# Minibinder variants against a Paracoccus DUF2218 protein

The target is a DUF2218 domain-containing protein from Paracoccus.

Target sequence: MISTARYPTPNASKYVQQLAKHFAHKIEVRAEADSAAFEMEAGSVRLRAEDGTFVARVEAEDAKGIINLRYVIDKHLVIFAFRDGFTGLEWRMADD

Starting binder sequence: SLPTEEELARELKRILEEVPADEAARRAEELVRRVGVSPRNPLFRKLLKRFVREKKADPGGHGAKVAARFLINAVVALAAEAAR

All structures and binding outcomes described here are computed predictions, not measurements.

## 1. Asn73 to Met

Changing Asn73 to Met in binder helix 4 leaves predicted affinity about the same, so the starting design remains the parent. Methionine keeps the backbone hydrogen bond to target Arg70 and the contact with Trp91, but loses asparagine's hydrogen bond to the target's Leu89 backbone. Elsewhere, binder Glu6 gains a salt bridge with target Arg92.

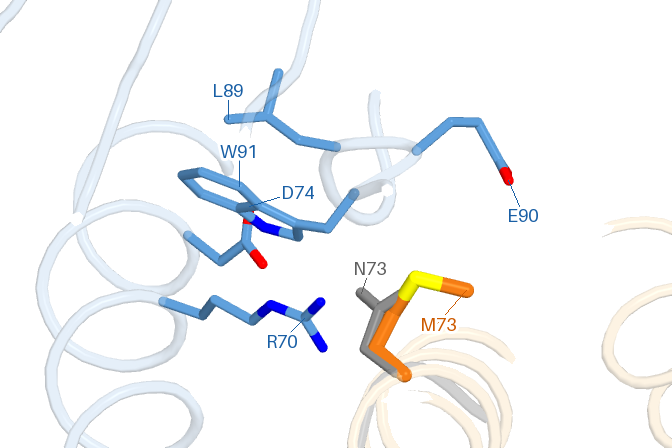
Asn73 to Met, with the old side chain in gray, the new one in orange, and target Arg70, Asp74, Leu89, Glu90 and Trp91 in blue. Only one of the repeated predictions is pictured each time, with dashes for its possible hydrogen bonds; only those that persist from model to model count as bonds in the text.

## 2. Phe70 to Ile and Ala74 to Lys

Together, Phe70 to Ile and Ala74 to Lys in helix 4 are predicted to impair binding severely. In the parent, Phe70 lies against target Tyr71 and Asp74, while binder Ala74 meets target Ile67. The variant cannot be placed reliably on the target. Losing an aromatic ring and putting a long, charged chain beside a hydrophobic residue are both plausible causes.

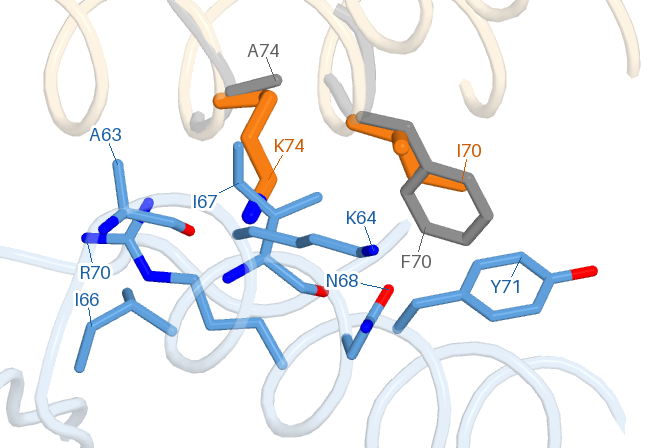
Phe70 to Ile and Ala74 to Lys, overlaid on the parent's pose, with target residues including Ile67, Arg70 and Tyr71.

## 3. Phe70 to Ser and Ala77 to Met

Pairing Phe70 to Ser with Ala77 to Met, also in helix 4, gives a far poorer predicted binder. Again, no dependable arrangement of the complex emerges. Serine probably cannot cover target Tyr71 as the ring does, and methionine may crowd target Ile67 where alanine fits, but their effects cannot be separated.

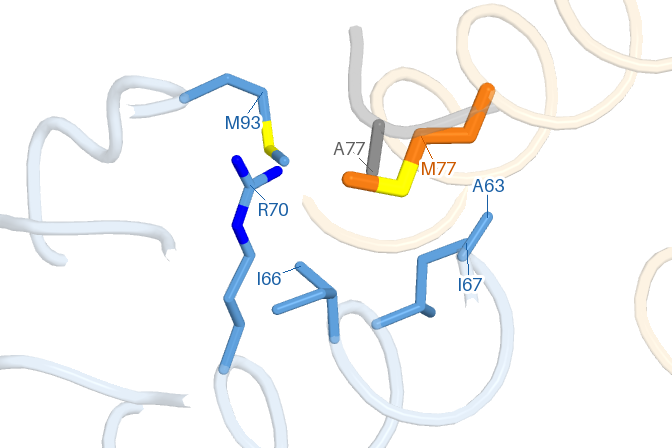
Ala77 to Met, with target Ala63, Ile66, Ile67, Arg70 and Met93.

## 4. Leu43 to Asp

With Leu43 to Asp in helix 3, predicted affinity increases greatly, and this variant becomes the parent. Leucine simply rests against target Lys64, whereas aspartate forms a salt bridge with it and also contacts target Ile67. Matching the lysine's positive charge is the likely benefit. Binder Glu6 also pairs with target Arg92, though that bridge appears in trial 1 without an overall gain.

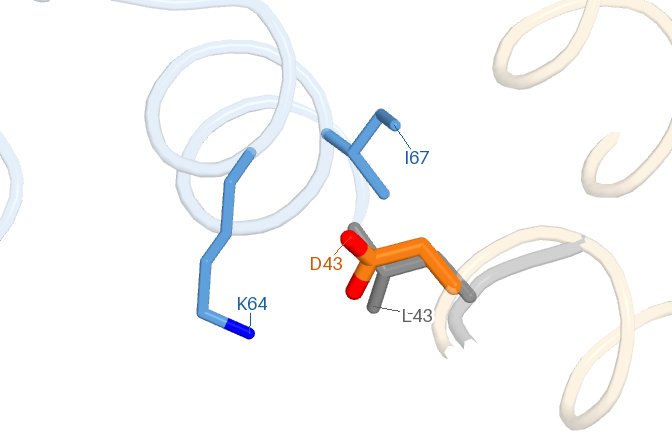
Leu43 to Asp, with target Lys64 and Ile67.

## 5. Phe70 to Glu and Ala77 to Ile

The combination of Phe70 to Glu and Ala77 to Ile is expected to hurt badly. Glutamate still meets target Tyr71 but loses target Asp74, whose negative charge may repel it. Isoleucine presses against target Met1, Ala63, Ile66, Ile67 and Met93, which alanine only grazes in this parent. Meanwhile, binder Ala80 and Glu81 lose contact with target Met93 and Met1, respectively, suggesting that the added bulk displaces its neighbors.

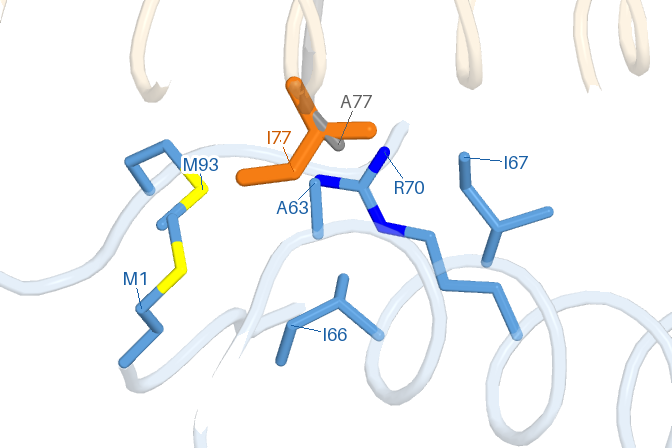
Ala77 to Ile, among target Met1, Ala63, Ile66, Ile67, Arg70 and Met93.

## 6. Ala74 to Leu

Predicted affinity decreases when binder Ala74 is changed to Leu. Either side chain contacts target Ile67, but with leucine present, binder Asp43 loses its own contact there and binder Glu81 parts from target Met1. New contacts with target Leu89 and Val78 do not make up the difference. Alanine probably allows a closer fit against the target helix.

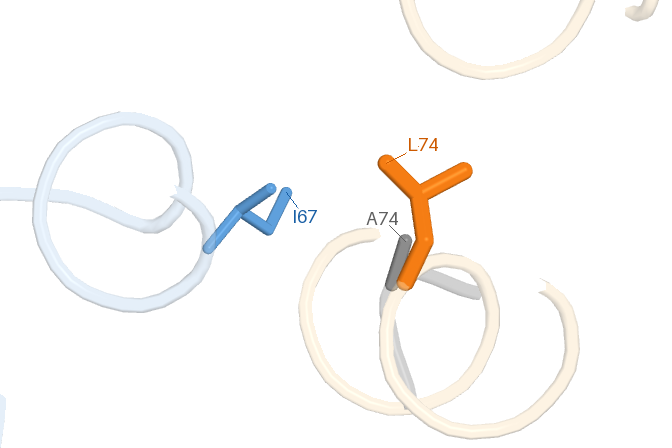
Ala74 to Leu, beside target Ile67.

## 7. Asp43 to Glu and Ala74 to Met

A variant carrying Asp43 to Glu and Ala74 to Met is far inferior by the score. Methionine keeps the contact with target Ile67, but glutamate loses both that contact and the salt bridge to target Lys64, which it only brushes. The bridge from binder Glu6 to target Arg92 also disappears. The longer acid may fit poorly, or bulk at binder position 74 may shift the interface.

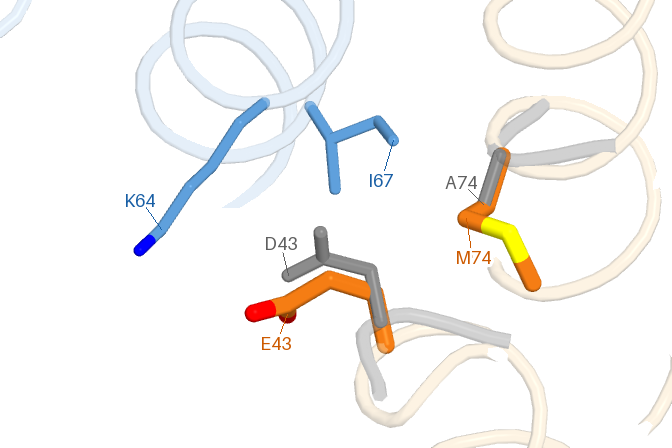
Asp43 to Glu and Ala74 to Met, with target Lys64 and Ile67.

## 8. Glu6 to Asp and Leu47 to Val

Glu6 to Asp in helix 1, combined with Leu47 to Val in helix 3, is predicted to improve binding, and both mutations pass into the parent. The shorter acid preserves the salt bridge with target Arg92, while valine gives up leucine's marginal contact with target Ile67. Binder Asp43 shifts its packing from target Ile67 to Lys64. These small changes do not clearly explain the gain.

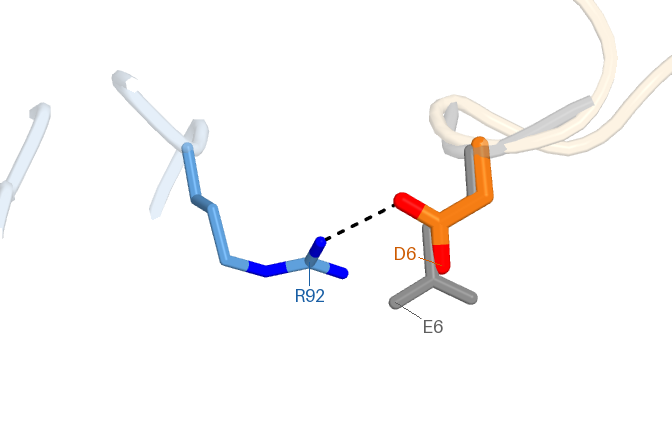
Glu6 to Asp, beside target Arg92.

## 9. Val47 to Phe and Val76 to Thr

Val47 to Phe in helix 3 and Val76 to Thr in helix 4 yield a much better predicted binder, which becomes the parent. Phenylalanine reaches target Ile67 and Tyr71, where valine has no lasting contact. Threonine hydrogen bonds to target Arg70, replacing a faint contact with target Met93.

Binder Arg50 also gains a hydrogen bond to target Tyr71, and binder Asp43 shifts its packing back to target Ile67. Both the aromatic coverage and the new polar bonds plausibly contribute, but neither mutation is tested alone.

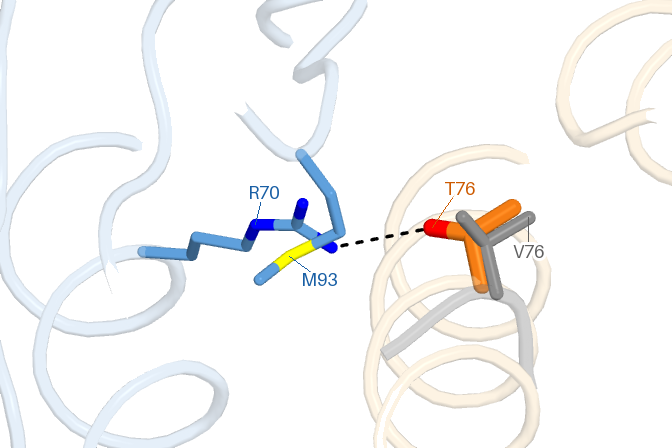
Val76 to Thr, with target Arg70 and Met93.

## 10. Val66 to Ser

Val66 to Ser in helix 4 is expected neither to help nor to hurt appreciably, and the parent stays. Valine touches target Val78 and Thr87. Serine loses the former but stays against the latter and hydrogen bonds to its backbone, perhaps an even exchange of hydrophobic for polar contact.

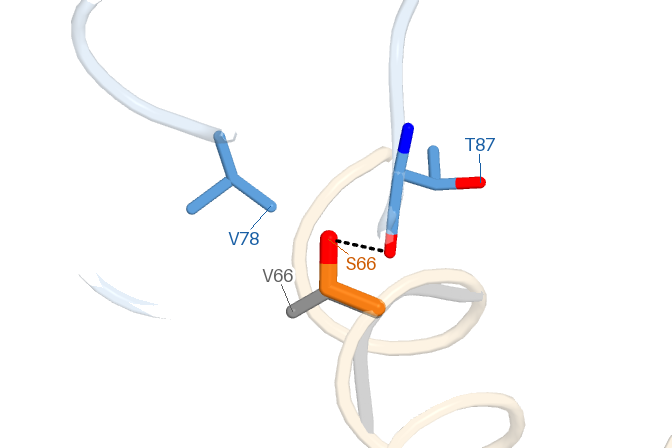
Val66 to Ser, with target Val78 and Thr87.

## 11. Glu81 to Gly

Predicted affinity is essentially unchanged by Glu81 to Gly, late in helix 4, and the mutation is not kept. Glutamate contacts target Met1 and Ala63 and hydrogen bonds to the Ala63 backbone, but sits near the negative charge of target Asp62. Glycine gives up most of this, while binder Arg84 gains a salt bridge with target Asp96. The losses and gains may cancel.

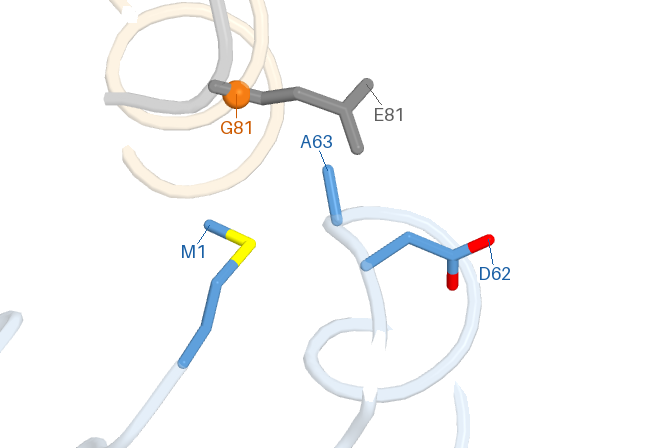
Glu81 to Gly, with target Met1, Asp62 and Ala63.

## 12. Ala77 to Glu and Arg84 to Asn

Ala77 to Glu, together with Arg84 to Asn at the binder's C-terminus, is predicted to impair binding greatly. Glutamate forms a salt bridge with target Arg70, but lodges among the target's nonpolar Ala63, Ile66, Ile67 and Met93. Burying a charge there may cost more than the bridge returns. Asparagine also loses arginine's contact with target Met1, and binder Ala74 comes away from target Ile67.

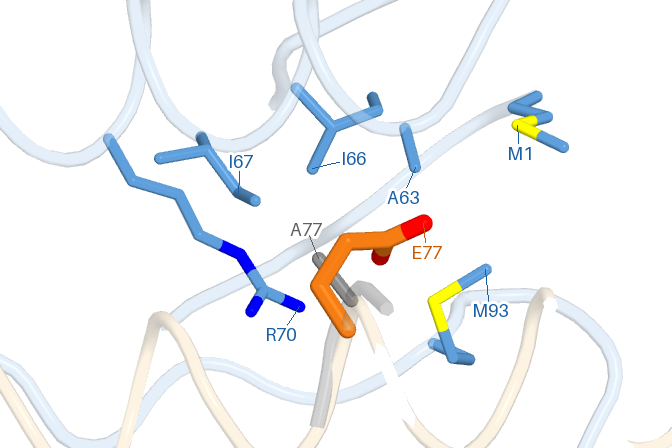
Ala77 to Glu, among target Met1, Ala63, Ile66, Ile67, Arg70 and Met93.

## 13. Val66 to Phe and Glu81 to Phe

With Val66 to Phe and Glu81 to Phe, the binder is inferior to the parent by the score. Phe66 retains valine's contacts with target Val78 and Thr87. Binder Phe81 spreads across target Met1, Glu61, Asp62, Ala63 and Ile66, but loses the hydrogen bond to the Ala63 backbone. That loss or a poor fit of either ring could outweigh the broader contact.

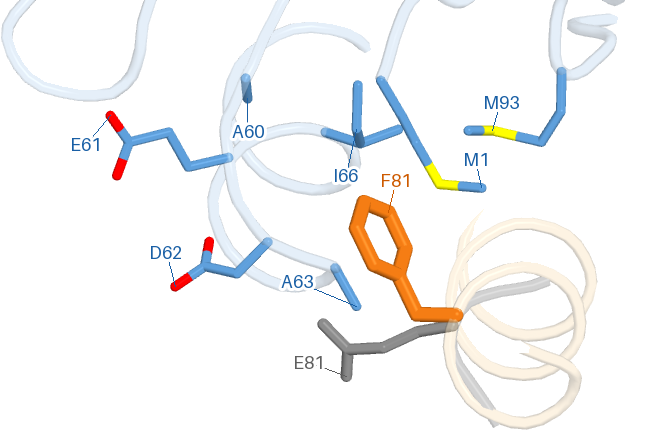
Glu81 to Phe, with target residues including Met1, Glu61, Asp62, Ala63 and Ile66.

## 14. Val66 to Ala and Glu81 to Gln

Val66 to Ala with Glu81 to Gln is about level with the parent by the score, so neither is carried forward. Alanine keeps contact with target Thr87 but not Val78. Glutamine preserves the contacts with target Met1 and Ala63, including the backbone hydrogen bond, without placing a like charge near target Asp62. Both mutations may be neutral, or their effects may offset.

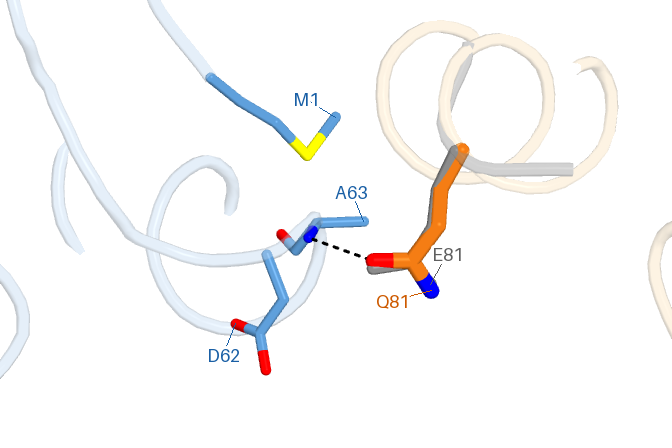
Glu81 to Gln, with target Met1, Asp62 and Ala63.

## 15. Leu78 to Tyr and Glu81 to Val

Leu78 to Tyr and Glu81 to Val, both in helix 4, are together expected to hurt. Tyrosine adds target Ala63 to leucine's contact with Ile67, while valine cannot hydrogen bond to the Ala63 backbone. Binder Arg50 loses its bond to target Tyr71, and binder Asp43 and Ala77 separate from target Ile67 and Ile66, respectively. The pair seems to disturb the surrounding fit.

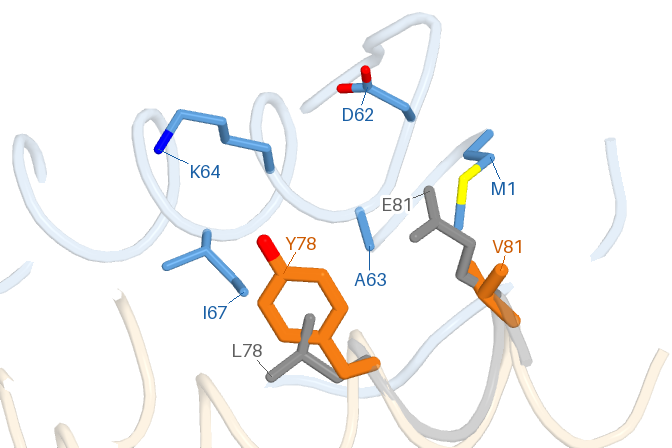
Leu78 to Tyr and Glu81 to Val, with target Met1, Asp62, Ala63, Lys64 and Ile67.

## 16. Val66 to Phe

With Val66 to Phe alone, predicted affinity decreases sharply. The ring reaches target Asp74 as well as Val78 and Thr87, but binder Asn73 loses a hydrogen bond to that aspartate. Binder Arg69 and Phe70 also lose target Leu89 and Lys75, respectively. Since smaller residues are tolerated here, crowding is the likely cause. The milder decline in trial 13 suggests that binder Phe81 partly compensates in that variant.

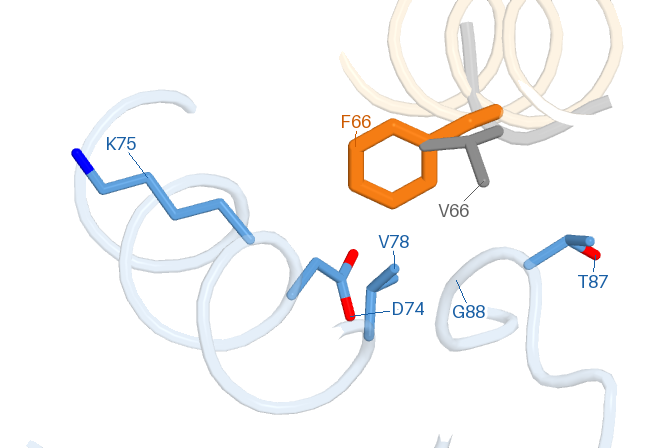
Val66 to Phe, with target Asp74, Lys75, Val78, Thr87 and Gly88.

## The best design and what the target wants

The best design comes from trial 9 and is a far better predicted binder than the start. It carries Glu6 to Asp, Leu43 to Asp, Leu47 to Phe (by way of Val) and Val76 to Thr.

Final binder sequence: SLPTEDELARELKRILEEVPADEAARRAEELVRRVGVSPRNPDFRKFLKRFVREKKADPGGHGAKVAARFLINAVTALAAEAAR

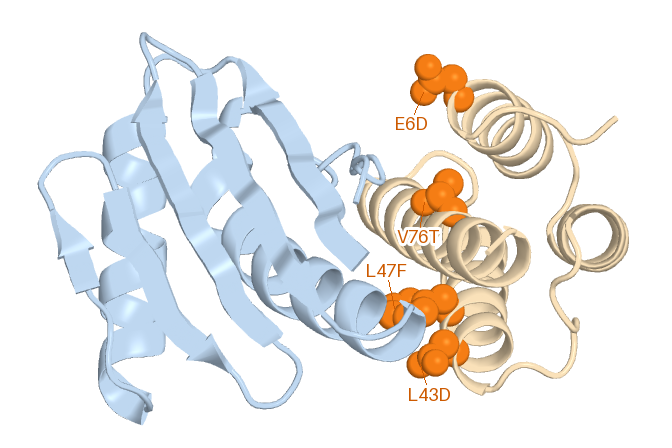
The final complex, with the target in pale blue, the binder in pale orange, and side chains that differ from the start as orange spheres.

Binder helix 4 carries most of the modelled interface. The predictions favor keeping its aromatic Phe70 against target Tyr71, and its small Ala74 and Ala77, along with Leu78, around target Ile67. Of these, only position 74 is tested alone. They also favor a design that pairs an aromatic residue at binder position 47, covering target Ile67 and Tyr71, with a small hydrogen-bonding residue at 76, facing target Arg70.

Short acids are favored at binder positions 6 and 43, near target Arg92 and Lys64. The evidence is strongest for binder Asp43, although in the final complex its steady contact is with target Ile67 rather than the lysine. Binder position 66 tolerates small side chains, 73 accepts Met, and 81 accepts Gly or Gln, all without predicted gain.

The predictions argue against bulk at binder positions 66, 74 and 77, against charges at 74 and 77, and against removing the ring at 70. Larger side chains often touch more of this target at the expense of their neighbors' contacts, so added size looks most promising where it fills a gap, as at binder position 47.